# Editing a minibinder against a Thermus HEPN domain-containing protein

Target, a HEPN domain-containing protein from Thermus: MRGEAERWLRRALEDLDAAFSLEASRHPDVLAFLAQQAVEKALKAVWVQLGLLPPRTHDLAYLWEEVEDKVKASLNPDHLDFLTRFGVQARYPDLEVLPEEAREALSLAQVLVAELRRWLHDR

Starting binder: MSLKEKFIKLWEEIAEGDVPEEVREEIMRKVYEGKPREAARIYKRADREKGDDFGLLLQGVVRYLESDDPEKRERGLRDMERLAKAIAEKRRQ

The two are predicted to dock like this:
Amino acid sequence: MRGEAERWLRRALEDLDAAFSLEASRHPDVLAFLAQQAVEKALKAVWVQLGLLPPRTHDLAYLWEEVEDKVKASLNPDHLDFLTRFGVQARYPDLEVLPEEAREALSLAQVLVAELRRWLHDR
Amino acid sequence: MSLKEKFIKLWEEIAEGDVPEEVREEIMRKVYEGKPREAARIYKRADREKGDDFGLLLQGVVRYLESDDPEKRERGLRDMERLAKAIAEKRRQ
């Protein structure tokens, strides 16, 4: 694994660990945000491992679709679109994150980061 | 106003004045075909070129509108109303 990709993956794992430290009933917005950030950083680690410059975007489906033909993993675009919302929603205070959405975001992020980490680890 | 009419009106408000007319027509065609996820993807591409994040939010909201759960559909409509208002407010600035 390239050193820069390892740094991105480490940051992704740190965000995921921070998300696990939160209670969805108390901090659903922050938890969901960290879940999205973990997946975003893991996807950027993949870009860097492939020798590509990751764009500045929170759009997880875009980050995946641009590299999916080079990665032996299968990520569901609907899960990526679900998570993407939480990376930008904090700027819109009238939109809420429900505790069950935060729990779902964390569960999905855990699976998605693990799949991307497996691919990265085999490099 | 029926739920269908309210849904169409919200889409018209979201697409109004923020994208080229041909893109707006494509969005509304998908809406009339009952394909809100495809409409949201078209909007996202145009919105991304402007550097805004409304398209990303909209994609997350419209999946609730396709849910089998009536409560999730109602929530999707409420979130879409809030998002349409936020878009309109930003465009006035």

All structures and effects on binding described here were computed, not measured.

## Charged contacts and the central leucines

In round 1, the binder edit Asp79Gln left predicted binding unchanged. Asp79 had formed a salt bridge with target Arg85 and rested against Leu95, whereas glutamine only grazed target Arg85, Glu96 and Glu101. The bridge seemed dispensable here, and the starting binder remained the parent sequence.

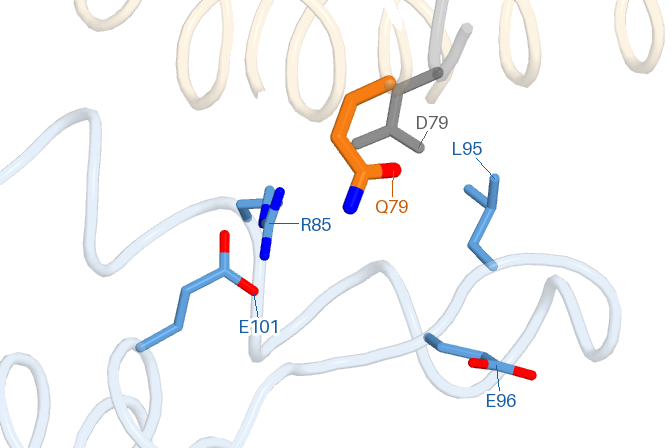
Asp79Gln, with the old side chain in gray, the new in orange, and target Arg85, Leu95, Glu96 and Glu101 in blue. Throughout, dashed lines are the polar contacts of just the one model drawn; some don't hold up in repeat predictions, and the text doesn't count them.

Leu56Asp + Arg75Glu, in round 2, was predicted to diminish binding greatly. Leu56 had lain against target Asp59, Thr84 and Val88, while Arg75 had paired with target Glu101. The variant could not be placed reliably. Both edits put negative charge near an acidic target residue, so repulsion at either site may have contributed.

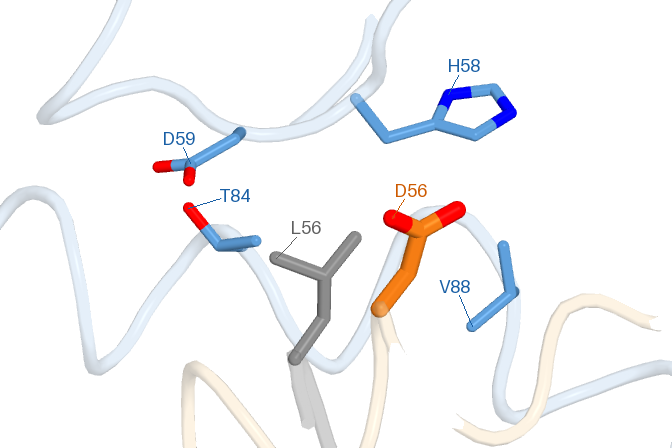
Leu56Asp beside target His58, Asp59, Thr84 and Val88.

Round 3 tested Lys44Met, which was expected to reduce affinity. Lysine had made a salt bridge with target Asp59, a residue that methionine scarcely reached. Since methionine is similarly long but neutral, the positive charge was probably what mattered.

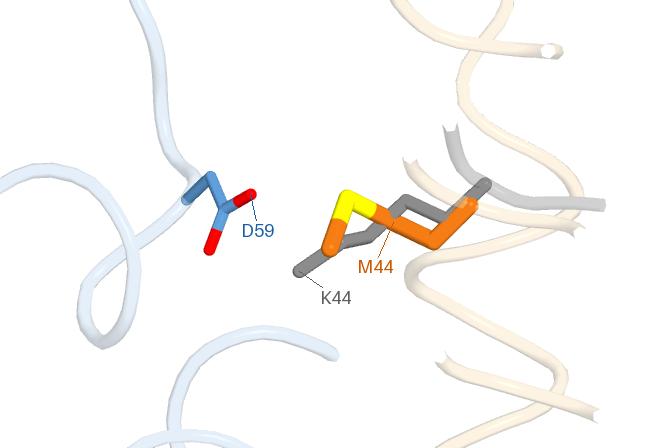
Lys44Met next to target Asp59.

With Arg41Tyr + Leu57Arg in round 4, predicted binding was sharply reduced. Arg41 had paired with target Asp81, and Leu57 had nestled among target Val88, Gln89, Tyr92 and Leu95. No dependable arrangement of the complex emerged. Burying a charge in that largely nonpolar patch was a plausible cause, as was removing the salt bridge.

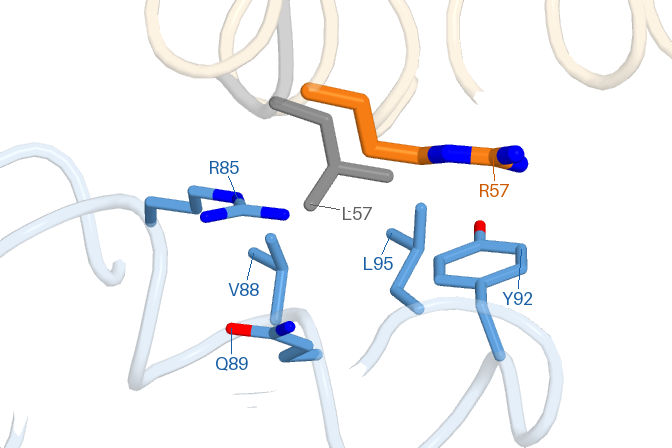
Leu57Arg among target Arg85, Val88, Gln89, Tyr92 and Leu95.

## Along the target's Asp81 helix and its flanks

Gly60Trp was predicted to be tolerated in round 5. Glycine had made only glancing contact with target Asp81 and Arg85, whereas tryptophan lay against Arg85. There appeared to be room for a large ring, but filling it brought no advantage, and the edit was not kept.

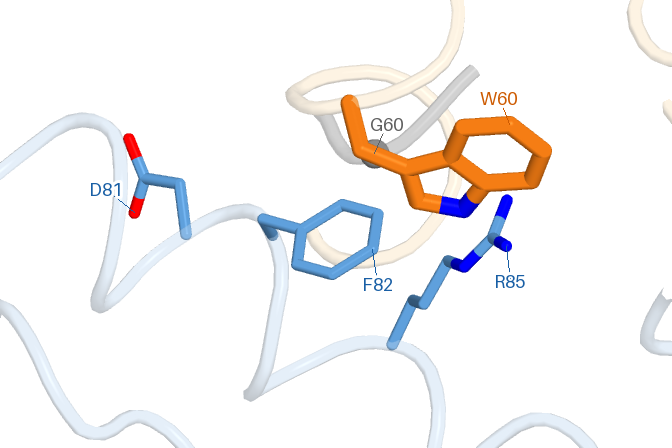
Gly60Trp near target Asp81, Phe82 and Arg85.

Round 6 combined Arg48Asp + Tyr64Met and was predicted to be damaging. Aspartate gave up arginine's salt bridge to target Asp59 and its contact with Tyr62. Methionine, lacking a hydroxyl group, lost tyrosine's hydrogen bond to target Glu101. Either change could have been responsible.

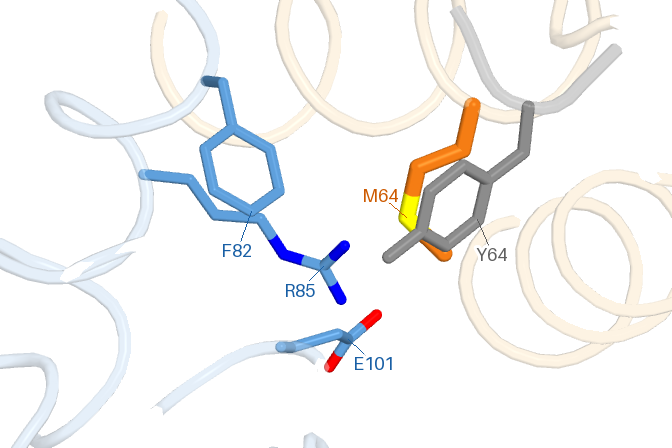
Tyr64Met with target Phe82, Arg85 and Glu101.

After Gln59Phe in round 7, predicted binding was essentially unchanged. Both side chains leaned on target Asp81, suggesting that an aromatic ring offered this acidic neighbour nothing extra. The parent sequence kept its glutamine.

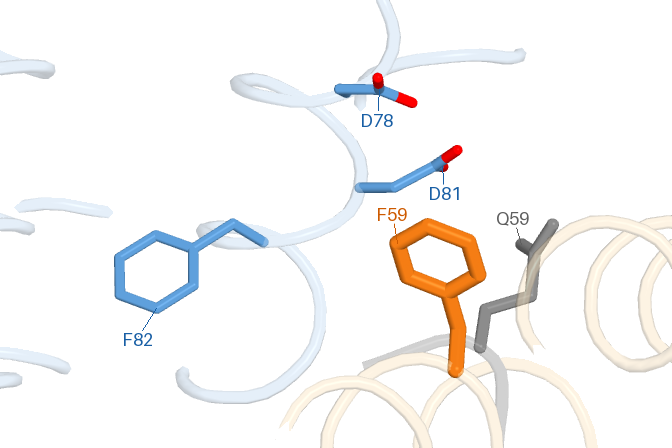
Gln59Phe facing target Asp78, Asp81 and Phe82.

Arg48Met, in round 8, was predicted to be tolerated but was not adopted. The salt bridge to target Asp59 and the contact with Tyr62 both disappeared at no apparent cost. By inference, the setback in round 6 came from the new negative charge at binder position 48, from Tyr64Met, or from both.

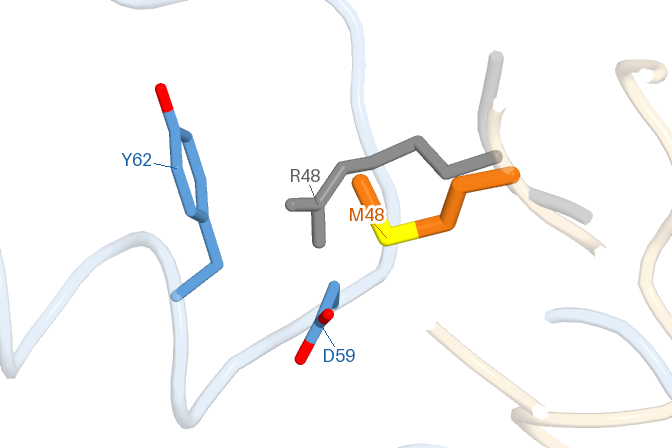
Arg48Met alongside target Asp59 and Tyr62.

Round 9 introduced Phe54Met, and predicted binding stayed level. Methionine met target Tyr92 as phenylalanine had, so a flexible nonpolar chain seemed able to stand in for the ring. The parent sequence was retained.

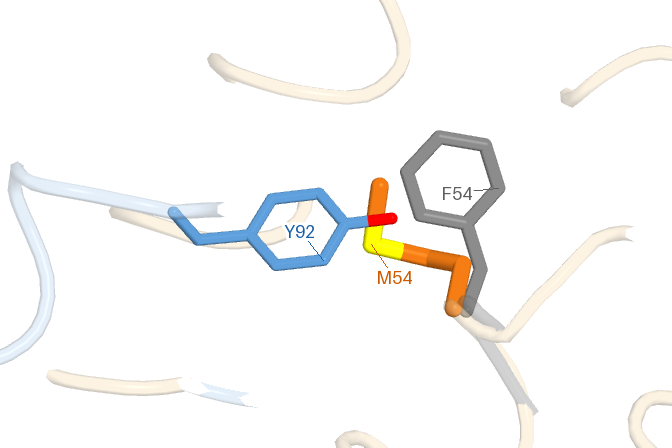
Phe54Met against target Tyr92.

In round 10, Gln59Thr was predicted to boost binding. Threonine kept the contact with target Asp81. Nearby, binder Arg37 settled against target Asp78, while binder Arg63 left Asp78 for a salt bridge with target Glu104. That same Arg63 shift had accompanied Gln59Phe without benefit, so it could not alone explain the gain; the compact side chain may simply have fitted better. This variant became the parent sequence.

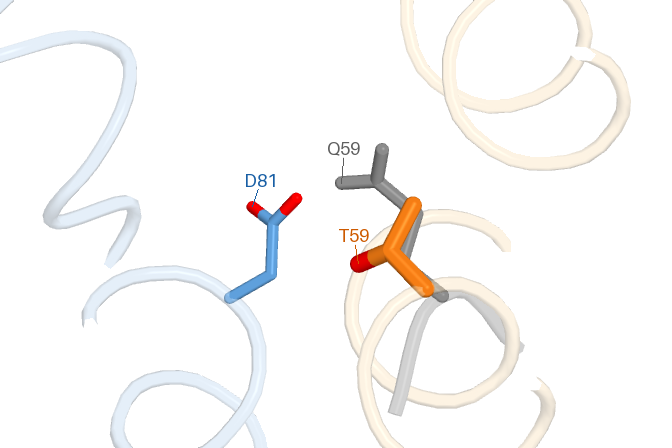
Gln59Thr beside target Asp81.

## The target's Tyr92 loop and the acidic edge

Leu83His, in round 11, was expected to reduce affinity severely. Leucine had touched target Leu95, and the histidine variant had no trustworthy placement on the target. A polar ring probably suited this hydrophobic contact poorly, though it might also have disturbed the binder's own packing.

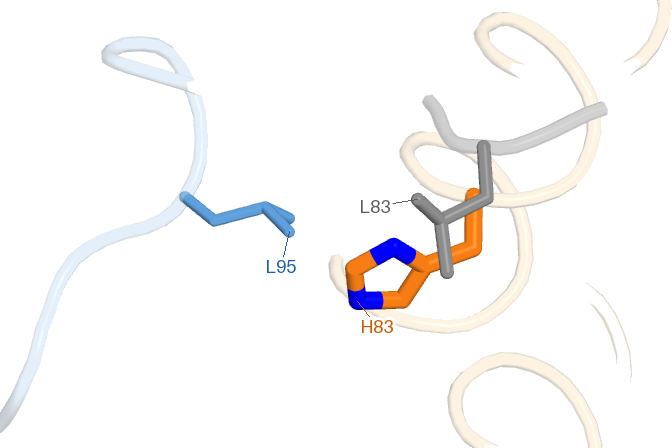
Leu83His, overlaid on the parent's pose, near target Leu95.

Round 12 brought Asp53Pro, which was predicted to diminish binding. Proline preserved the contacts with target Val88 and Tyr92 but could not replace the salt bridge to Arg91. Losing that charge pair was the simplest explanation, although proline also constrains a helix's backbone.

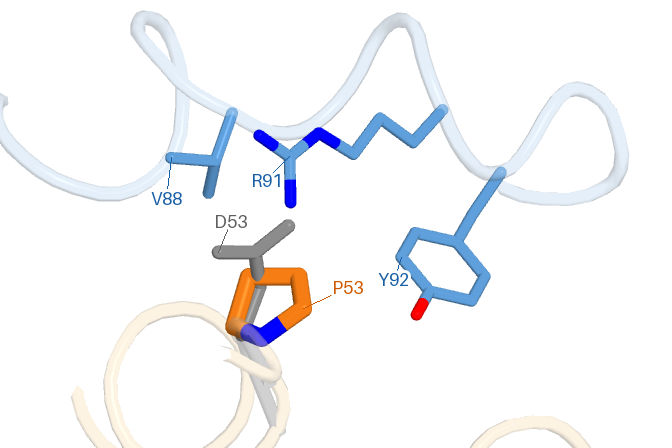
Asp53Pro with target Val88, Arg91 and Tyr92.

The round 13 pair, Lys44Asn + Leu57Glu, was predicted to be highly damaging. Lys44 had bridged to target Asp59 and Asp81, and Leu57 had occupied the patch around target Val88, Tyr92 and Leu95. The complex could no longer be modelled with confidence. Lost attraction at one site and a buried carboxylate at the other were both plausible causes.

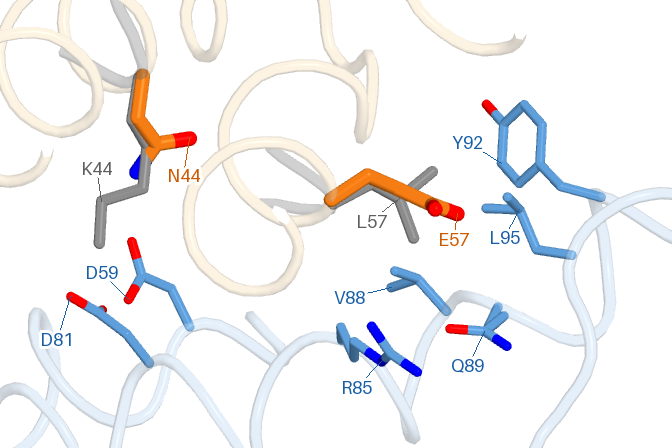
Lys44Asn + Leu57Glu, overlaid on the parent's pose, with target Asp59, Asp81, Val88, Tyr92 and Leu95.

For Arg37Phe + Arg48Gly in round 14, predicted binding was reduced. The binder lost its salt bridges from position 37 to target Asp78 and from position 48 to target Asp59. Because the latter had seemed expendable in round 8, suspicion fell on the loss of Arg37 or on glycine loosening the helix.

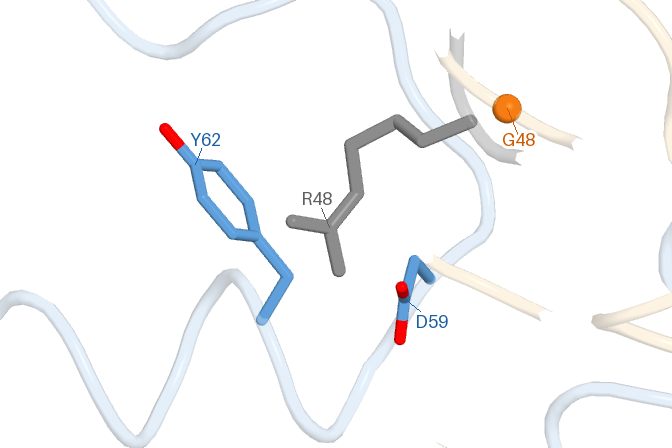
Arg48Gly near target Asp59 and Tyr62.

Leu57Lys + Asp79Lys followed in round 15 and was expected to reduce affinity greatly. Both original residues had contacted target Leu95, and the variant's position was left uncertain. Lys79 may have been repelled by target Arg85. Every charged replacement of Leu57 had now fared badly, consistent with a hydrophobic requirement, but each had come with a second edit.

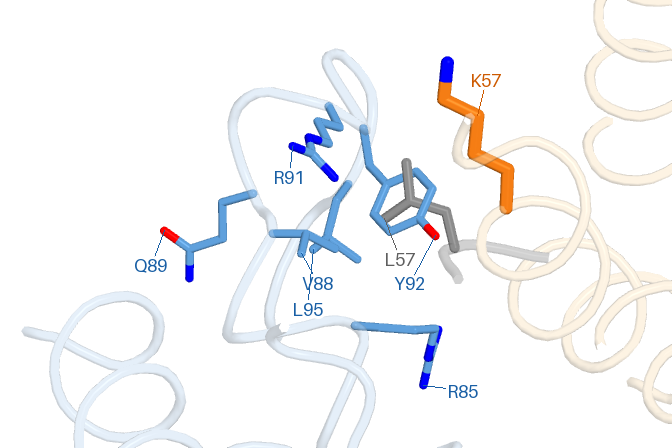
Leu57Lys amid target Arg85, Val88, Gln89, Arg91, Tyr92 and Leu95.

## Around target Phe82 and Arg85

In round 16, Arg48Leu + Gly60Phe was predicted to diminish binding strongly. Leucine forfeited the bridge to target Asp59, while phenylalanine pressed against target Phe82 and Arg85. Binder Arg63 gained salt bridges, but Lys44 lost its bridge to target Asp81 and Leu56 parted from target Val88. The ring may have shifted the interface, yet similar single edits had been tolerated in the earlier parent sequence, leaving the size of the loss unexplained.

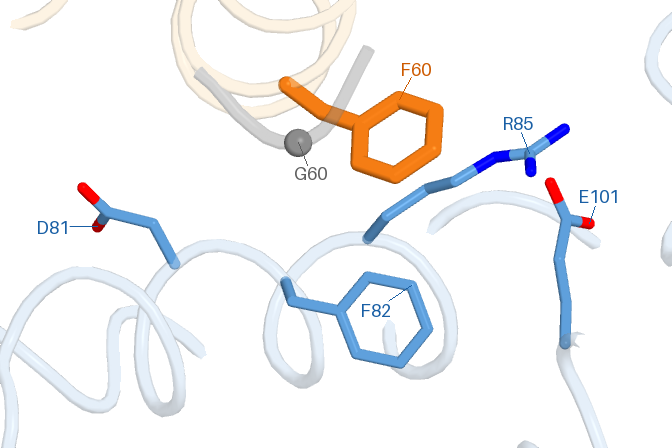
Gly60Phe with target Asp81, Phe82, Arg85 and Glu101.

In round 17, Arg63Ile + Ala86Ile was predicted to boost binding strongly. Arg63 had touched target Phe82 and paired with Glu104; isoleucine instead fitted against target Asp78, Asp81 and Phe82. Binder Tyr64 and Lys72 took over the polar contacts with Glu104. Ile86 reached target Tyr92 and Leu95, where alanine had made no lasting contact. Added nonpolar packing probably helped, though neither edit could be credited alone. Both entered the parent sequence.

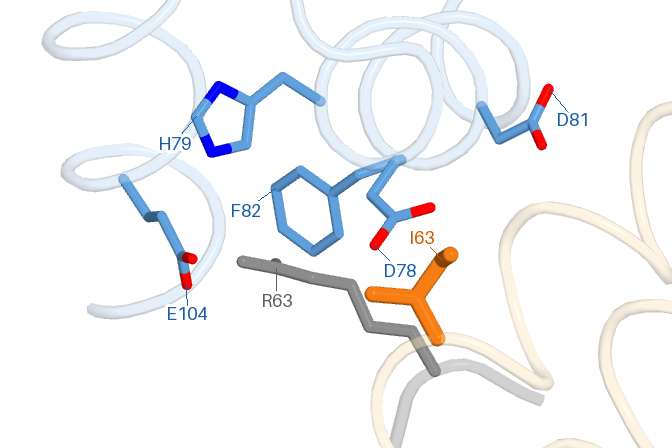
Arg63Ile with target Asp78, His79, Asp81, Phe82 and Glu104.

Round 18 tested Phe54Tyr + Asp79Asn, and predicted binding was greatly reduced. Tyrosine maintained the contact with target Tyr92, but asparagine lost the salt bridge to target Arg85, and binder Arg75 lost its hydrogen bond to the backbone of target Glu96. Asp79Gln had shed those same contacts harmlessly, so the added hydroxyl, the shorter amide or the altered parent sequence may have mattered. The pair was discarded.

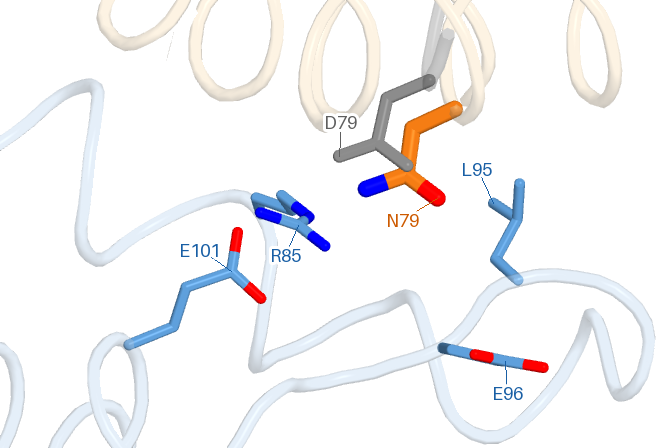
Asp79Asn near target Arg85, Leu95, Glu96 and Glu101.

## The interface as a whole

The best design carried Gln59Thr + Arg63Ile + Ala86Ile. Its interface was confidently modelled, and predicted binding was greatly improved over the start.

Final binder: MSLKEKFIKLWEEIAEGDVPEEVREEIMRKVYEGKPREAARIYKRADREKGDDFGLLLTGVVIYLESDDPEKRERGLRDMERLAKIIAEKRRQ

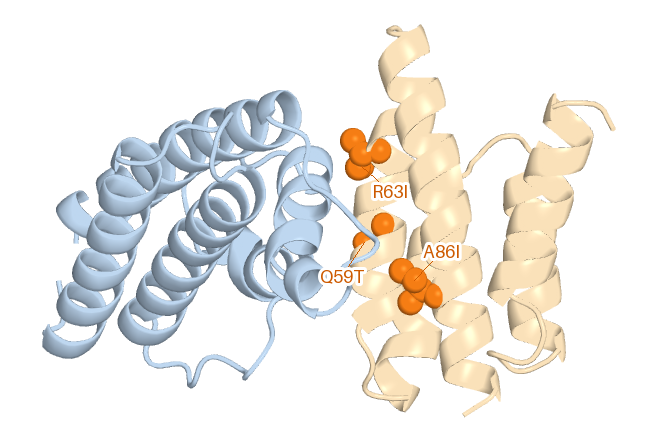
The final complex, with the target pale blue, the binder pale orange, and the side chains from Gln59Thr + Arg63Ile + Ala86Ile as orange spheres.

The predictions favored a nonpolar centre, with binder Leu56 and Leu57 covering target Val88 and its neighbours, phenylalanine or methionine at position 54 against target Tyr92, and leucine retained at 83. They also favored compact threonine at 59 beside target Asp81, and isoleucines at 63 and 86, tested only together, against target Phe82 and the Tyr92 loop respectively.

Around that centre, they favored complementary charges, most clearly binder Lys44 for target Asp59 and binder Asp53 for target Arg91. Support for binder Arg37, Arg41, Tyr64 and Arg75, all facing acidic residues, came only from paired edits, while position 48 did not need its charge. The changes to avoid, on these predictions, were charged or polar replacements of the leucines, acidic side chains facing the target's acids, and combinations assumed safe because similar edits had been tolerated singly.